# Antibody mutations against a PLP-dependent transferase

The target is a PLP-dependent transferase from Coriobacteriales, possibly a single domain of it. The antibody Fv faces a site of helices, loops and a little strand.

Target sequence: MTVSNDNNLGPLLPAGGGGPSLSALAALRRETDVAVWRRVSDVAQTCAKYLTCHPAVLAVRYPGLTTDASYQEASCTLEGGFGPLVDVCLARDGSWMRYDARHAIGDAREEVLRLERALGTL

Starting antibody: VH: QVQLVQSGAEVKKPGASVKVSCKAFGYTFTRYPIHWVRQAPGQGLEWVGWIYLKYGRTKYAQKFQGRVTMTRDTSISTAYMELSRLRSDDTAVYYCARDPVAGGERGLEVWGQGTMVTVSS VL: DIQMTQSPSSVSASVGDRVTIACRASQDTLGFLNWYQQRPGKAPQLLIYAASSLQSGVPSRFSGSGSGTDFTLTINSLQPEDFATYYCQQGWLNTLTFGGGTKLEIK

Predicted starting complex, target first:
């Protein structure tokens, strides 16, 4: 049996679709230092904007995008940022992946470049 | 050797359409986006849009939205740009160019020779 | 769309001179800024990508610097073949915008 090597997608891991749960994000926010939450939310926001424009991506779910179905509720219920989780639908097969800014190894620019390298394999 | 070869010059009347071709050589055609960029005589470069050849997905500059269509035929490694409802200010050299990385951070490393499109009454 | 302002629009210089060309973006480009050289009658050629990375085959007298919104192309010792028009181009969010160009002419 041959297993696809989706680990070449760098920071992207399989996700279920439907976008990050607001209740799960609220729980995560309560467990996270305020300054850390702001940092990871800023990175995730930048990465989400980038991914929305990427040709290998069909759709992005991030509650900080004004066009996302969760935006209105998230803007009322999440403080200090929209969290670290960005869900991405890949054009190659329609599968959903997740980027988690808590695992960032650099600033927003460096993370965008990591995503670019991962998606360039598609 | 990696190369993009474009179709020949066109002379069109206002209101017509033009379709420019861009044939790729020396690489796997579908792995890289193709951008279209134009340059009016004596003017600067203006981005028209891109096509991601693997899936046929496109993005157009807002100025051209509704008038431009980018397509490809992977069996002959050829990309196309069609511009409709031509005006005299569409007179330009139209270039195709290859982006080595989808996402735009690496720039346009390979360019076609350009196709002059002249729109005059 | 991110607007690109390039200055000067033209510059006269001599062989051996050092020349700098500036490019300013209307908003942060995250360093996704490229430079091109275009000789009369020819297609543009990529010189610099990602603000400061030299494209393969480009002479080391060319260099790029800058970040955020302000970028510079420097040519350290002009050669006769460097007299051309230079364009900056941003690619953030996969919508490309070019600067207006800088024509470098022989003095």
């Amino acid at each position: 049996m041959t297993v696809s090597n989706d680990n070449n997608l760098g920071p992207l891991l399989p996700a279920g679709g439907g976008g990050p749960s607001l209740s799960a994000l609220a729980a995560l926010r309560r467990e996270t230092d305020v300054a850390v939450w702001r940092r990871v939310s800023d990175v995730a926001q930048t990465c989400a904007k980038y991914l929305t424009c990427h040709p290998a991506v069909l759709a992005v779910r991030y509650p900080g995008l004004t066009t996302d179905a969760s935006y209105q509720e998230a803007s009322c219920t999440l403080e200090g940022g929209f969290g670290p989780l960005v869900d991405v639908c890949l054009a190659r097969d329609g599968s959903w992946m997740r980027y988690d800014a808590r695992h960032a190894i650099g600033d927003a620019r460096e993370e965008v470049l990591r995503l670019e390298r991962a998606l360039g394999t598609l | 050797q990696v190369q993009l070869v474009q179709s020949g010059a066109e002379v069109k009347k206002p209101g017509a359409s033009v379709k420019v071709s861009c044939k790729a050589f020396g690489y796997t055609f579908t792995r890289y986006p193709i951008h279209w960029v134009r340059q009016a005589p004596g003017q600067g470069l203006e981005w028209v849009g891109w096509i991601y050849l693997k899936y046929g997905r496109t993005k157009y500059a807002q100025k051209f939205q509704g008038r431009v269509t980018m397509t490809r035929d992977t069996s002959i490694s050829t990309a196309y740009m069609e511009l409709s409802r031509l005006r005299s200010d569409d007179t330009a050299v139209y270039y195709c160019a290859r982006d080595p990385v989808a996402g735009g951070e690496r720039g346009l490393e390979v360019w076609g020779q350009g196709t002059m499109v002249t729109v005059s009454s | 769309d991110i607007q690109m302002t390039q200055s000067p629009s033209s510059v006269s210089a001599s062989v051996g001179d050092r020349v700098t060309i500036a490019c300013r973006a209307s908003q942060d480009t995250l360093g996704f800024l490229n430079w091109y050289q275009q000789r009369p009658g020819k297609a543009p050629q990529l010189l610099i990508y990602a603000a400061s990375s030299l494209q393969s085959g480009v002479p080391s007298r060319f260099s790029g610097s800058g970040s955020g919104t302000d970028f510079t192309l420097t040519i350290n010792s002009l050669q006769p073949e460097d007299f051309a028009t230079y364009y900056c181009q941003q690619g953030w969010l996969n919508t490309l915008t070019f600067g207006g160009g800088t024509k470098l002419e022989i003095k």

Antibody residues are marked heavy or light and numbered sequentially along each chain. All structures and outcomes are computed, and none has been checked by experiment. Each step is compared with the parent sequence, the best design up to that point.

## Phenylalanine in place of light Asn94

Light Asn94 touches target Cys53 and hydrogen-bonds to its backbone. What does phenylalanine do here?

The mutation is predicted to be advantageous and joins the parent sequence. The hydrogen bond goes, but the ring lies against target Tyr50, Cys53, His54 and Pro55, and this broader packing probably outweighs the loss. Elsewhere, heavy Arg31 gains a hydrogen bond.

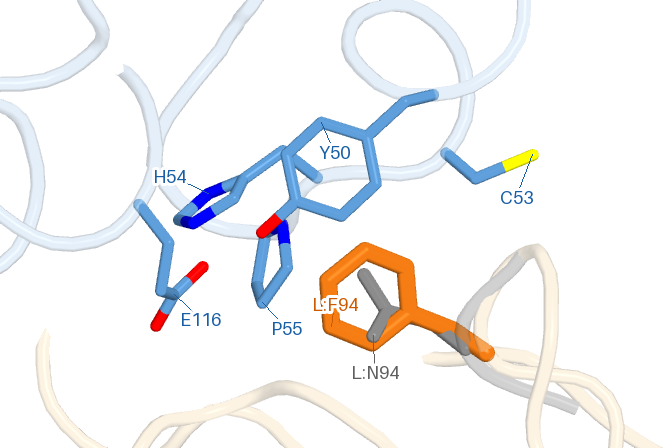
Phenylalanine (orange) in place of light Asn94 (gray), with target Tyr50, Cys53, His54 and Pro55 in blue. The close-ups each come from a single predicted structure, whose polar contacts are dashed; the text goes by what most predictions agree on, which may be fewer bonds.

## Serine in place of heavy Arg31

Heavy Arg31 now bonds to the backbone of target Gly120. How does serine compare?

It is predicted to be tolerated, and the parent sequence stands. Serine makes no lasting contact, suggesting that the bond adds little.

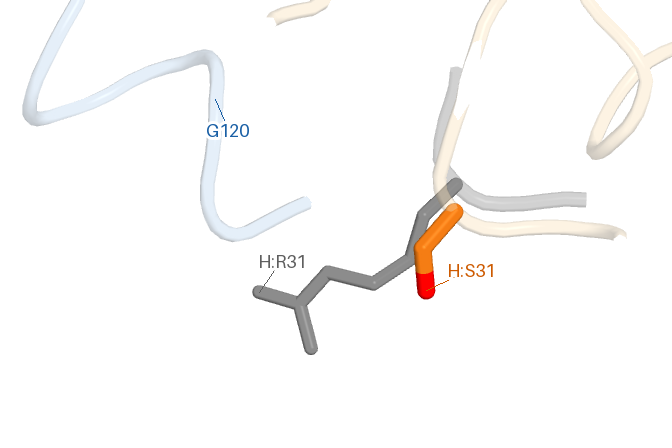
Serine in place of heavy Arg31, with target Gly120.

## Aspartate in place of heavy Arg31

What if that arginine, bonded to target Gly120, becomes a negatively charged aspartate?

The predicted effect is neutral, and arginine stays. Aspartate also lacks a steady contact, so charge seems unimportant here.

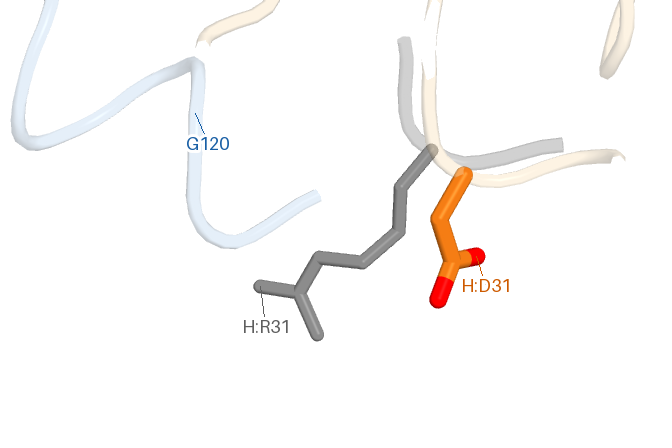
Aspartate in place of heavy Arg31, with target Gly120.

## Glutamine in place of light Leu30

Light Leu30 rests against target Arg109 and hydrogen-bonds to it through its own backbone. How does glutamine fare?

It is predicted to be severely damaging and is dropped. The antibody cannot be placed reliably, leaving its contacts unknown. Leucine's nonpolar side chain may be needed to cover the arginine's hydrocarbon stem.

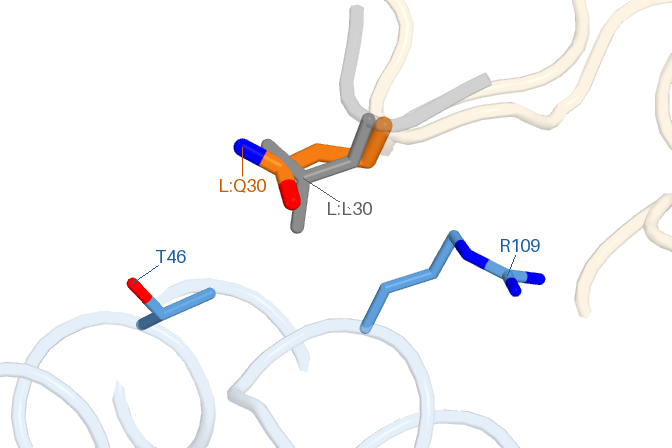
Glutamine in place of light Leu30, with target Thr46 and Arg109.

## Glutamate in place of heavy Tyr55

Heavy Tyr55 lies across target Ala56, Ala91 and Arg92. What happens with glutamate?

The mutation is computed to be unfavorable, so tyrosine remains. Glutamate only grazes target Pro55, Ala91 and Arg92 and forms no salt bridge. These loops apparently prefer a broad ring.

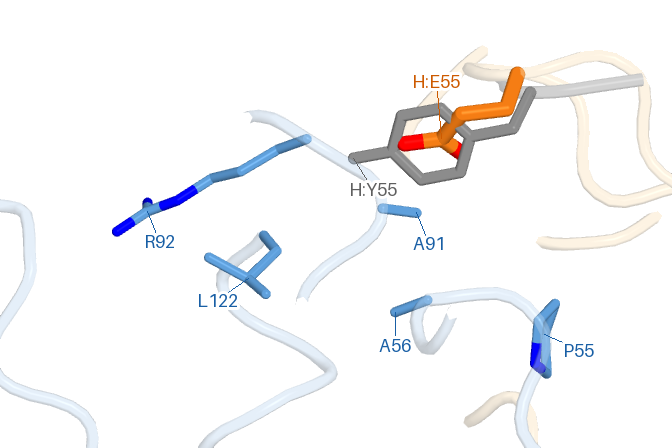
Glutamate in place of heavy Tyr55, with target Ala56, Ala91 and Arg92.

## Isoleucine in place of heavy Val101, alanine in place of light Phe94

Heavy Val101 brushes target Glu116, while light Phe94 covers target Tyr50, Cys53, His54 and Pro55. What comes of enlarging the first and shrinking the second?

The pair is predicted to destabilize the complex and is not kept. Isoleucine meets Glu116 more fully, but alanine retains only Cys53. Losing the ring is a plausible cause, though neither mutation is tested alone.

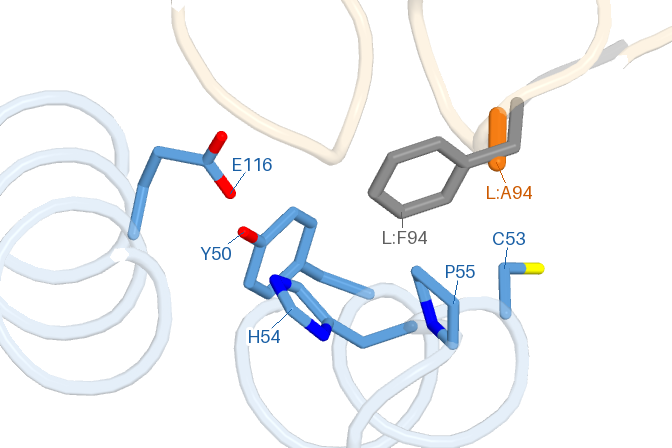
Alanine in place of light Phe94, with target Tyr50, Cys53, His54 and Pro55.

## Asparagine in place of both heavy Ala102 and light Phe94

Heavy Ala102 skims target His54, Pro55 and Glu116, and light Phe94 covers the patch around target Cys53. What do two asparagines do?

The predicted effect is strongly negative, and both are discarded. No dependable arrangement of the complex emerges. This variant differs from the starting antibody only at heavy position 102, so asparagine may fit poorly there, compounding the loss of the ring.

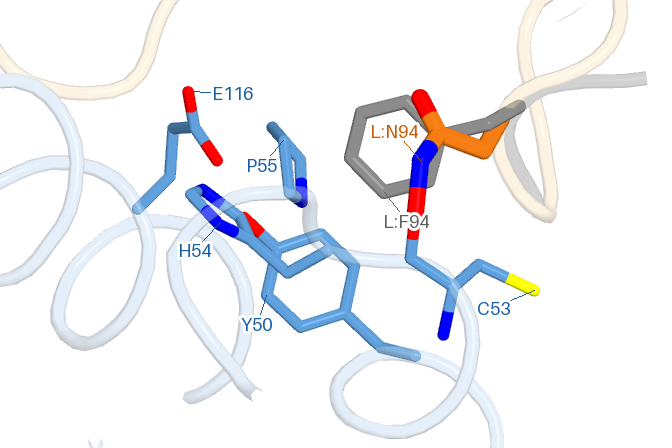
Asparagine in place of light Phe94, with target Tyr50, Cys53, His54 and Pro55.

## Phenylalanine in place of heavy Tyr52

Heavy Tyr52 sits against target Pro55 and Ala56. Does removing its hydroxyl matter?

The mutation is predicted to be tolerated, leaving the parent sequence unchanged. Phenylalanine keeps both contacts, which suggests that the ring does the work.

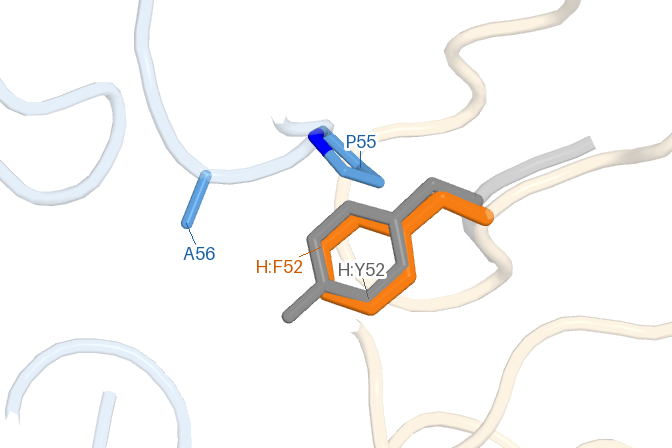
Phenylalanine in place of heavy Tyr52, with target Pro55 and Ala56.

## Lysine in place of heavy Gly103

Heavy Gly103 has only glancing contact with target Glu116. What does lysine's positive charge change?

The computed outcome is about the same, and glycine stays. Lysine finds no steady partner. Heavy Arg106 gains a salt bridge to target Glu116 while heavy Glu105 leaves target Leu113, among other shifts that may cancel out.

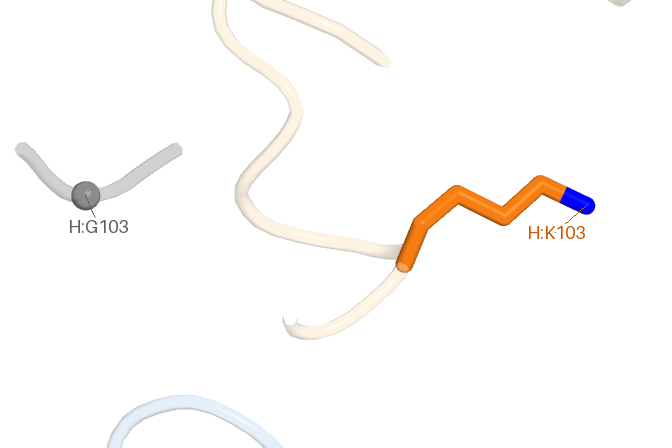
Lysine in place of heavy Gly103, with the parent antibody overlaid on the new pose and no target residue near enough to draw.

## Leucine in place of heavy Pro33

Heavy Pro33 makes no consistent contact with the target. How does leucine behave here?

It is predicted to stabilize the complex and is carried forward. Leucine reaches target Pro55, probably extending the nonpolar enclosure around that residue.

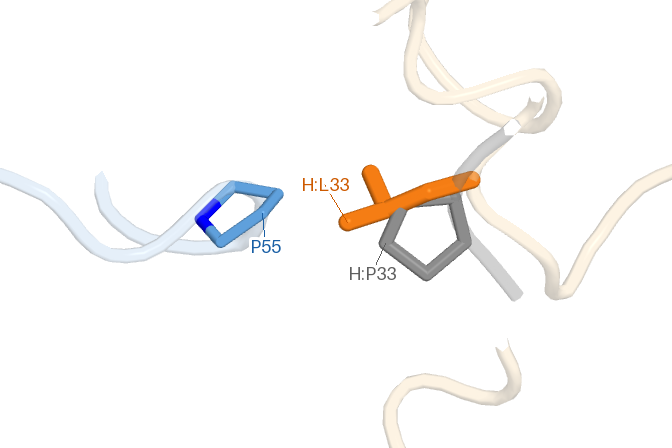
Leucine in place of heavy Pro33, with target Pro55.

## Aspartate in place of heavy Arg31, alongside heavy Leu33

Heavy Arg31 now bonds to the backbone of target Thr121 and Leu122 and leans on the latter. What does aspartate do in this setting?

Again it is predicted to be tolerated but is not adopted. All those contacts vanish, so they appear dispensable.

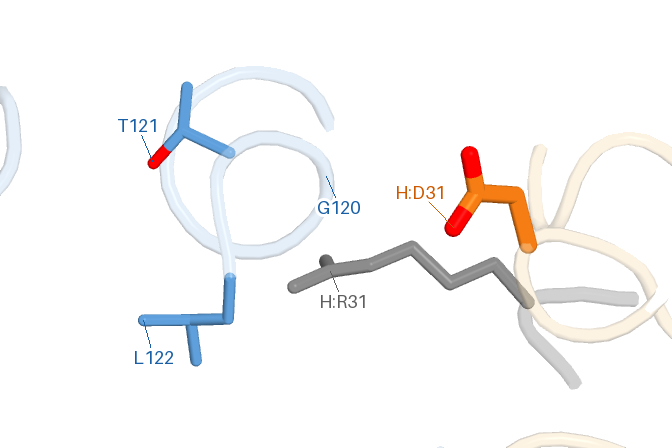
Aspartate in place of heavy Arg31, with target Gly120, Thr121 and Leu122.

## Serine in place of heavy Ala102

Heavy Ala102 just reaches target Glu116. What does adding a hydroxyl do?

The predicted effect is neutral, so alanine remains. Serine lightly touches target Leu113 and Glu116 and may be small enough to fit where asparagine seems not to.

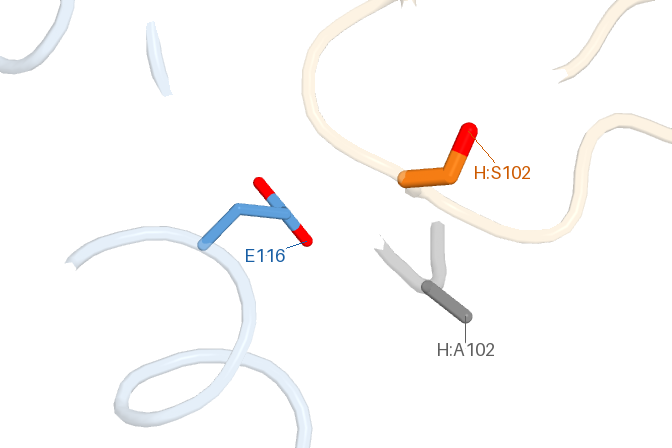
Serine in place of heavy Ala102, with target Glu116 and the parent antibody overlaid on the new pose.

## Proline in place of heavy Leu53, serine in place of heavy Asp99

Neither original residue holds a steady contact with the target. What follows when both change?

The pair is computed to be favorable and enters the parent sequence. Neither new residue engages the target steadily either, so direct contacts do not explain the result. Nearby, heavy Lys54 and Tyr55 gain contacts with target Leu122, and heavy Ala102 settles against target Glu116, while heavy Tyr52 loses target Ala56. Altered loop shape may be responsible, but neither mutation can be credited alone.

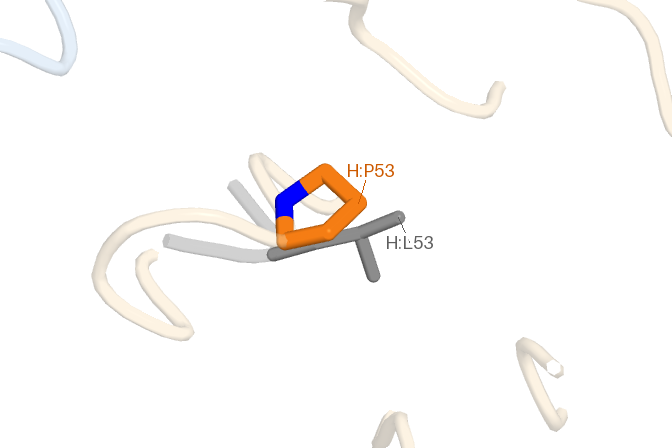
Proline in place of heavy Leu53, with no target residue near enough to draw.

## Valine in place of heavy Tyr55

Heavy Tyr55 covers target Ala56, Ala91 and Arg92 and now bonds to the backbone of target Arg92 and Leu122. How does valine compare?

It is predicted to be damaging, and tyrosine is retained. Valine loses those contacts and merely grazes target Pro55. Like glutamate, it probably lacks the reach and flat surface to span these loops.

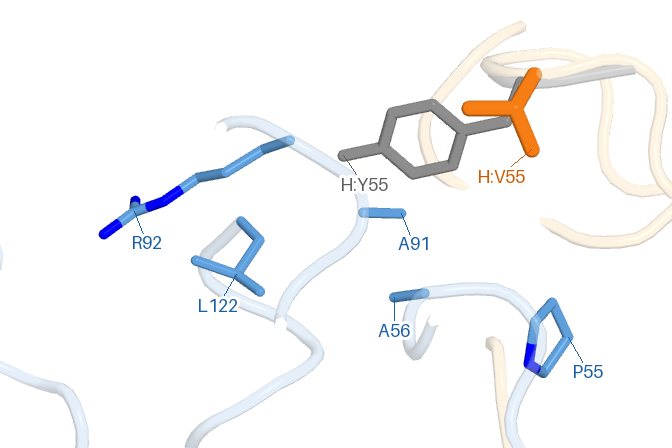
Valine in place of heavy Tyr55, with target Pro55, Ala56, Ala91, Arg92 and Leu122.

## Tyrosine in place of heavy Val101

Heavy Val101 now presses on target Pro55. What does a tyrosine ring do here?

The predicted effect is negative, so valine stays. Tyrosine lies against target Gly120 instead, and the backbone of heavy Gly103 loses its hydrogen bond to target Glu116. The larger side chain may displace the loop.

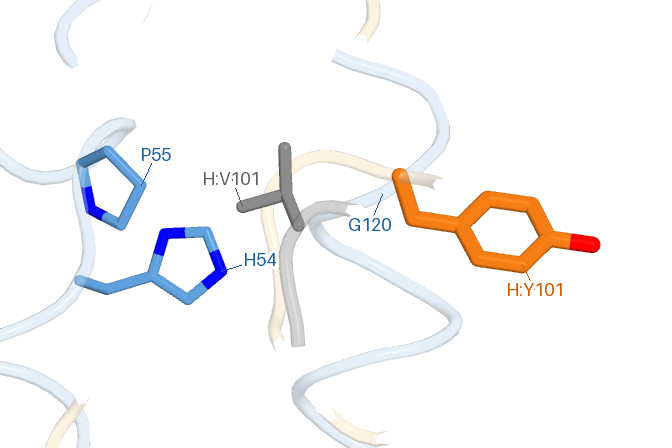
Tyrosine in place of heavy Val101, with target His54, Pro55 and Gly120.

## The resulting antibody

The best design has phenylalanine in place of light Asn94, leucine in place of heavy Pro33, proline in place of heavy Leu53 and serine in place of heavy Asp99. It is computed to be far more favorable than the start, with a confidently modelled interface.

Final antibody: VH: QVQLVQSGAEVKKPGASVKVSCKAFGYTFTRYLIHWVRQAPGQGLEWVGWIYPKYGRTKYAQKFQGRVTMTRDTSISTAYMELSRLRSDDTAVYYCARSPVAGGERGLEVWGQGTMVTVSS VL: DIQMTQSPSSVSASVGDRVTIACRASQDTLGFLNWYQQRPGKAPQLLIYAASSLQSGVPSRFSGSGSGTDFTLTINSLQPEDFATYYCQQGWLFTLTFGGGTKLEIK

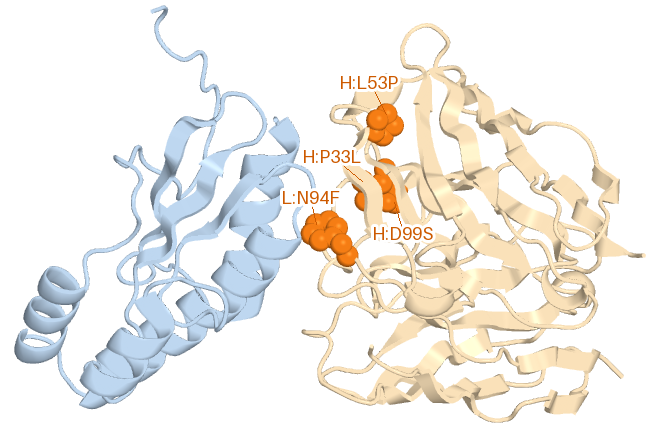
The final complex, with the target pale blue, the antibody pale orange and side chains that differ from the start as orange spheres.

## What does this target want from a binder?

The predictions favor nonpolar packing around target Pro55, from phenylalanine at light 94 and leucine at heavy 33, alongside heavy Trp50, heavy Val101 and either tyrosine or phenylalanine at heavy 52. They also favor tyrosine at heavy 55, spanning the target's loops, and leucine at light 30 against target Arg109. Light Phe32, Trp92 and Leu93 cover the helices, though no step tests them.

Heavy 31 accepts varied charge, heavy 102 takes alanine or serine, and heavy 103 tolerates lysine. Heavy Pro53 and Ser99 are favored as a pair. The predictions argue against glutamine at light 30, giving up the ring at heavy 55 or light 94, tyrosine at heavy 101 and, less certainly, asparagine at heavy 102.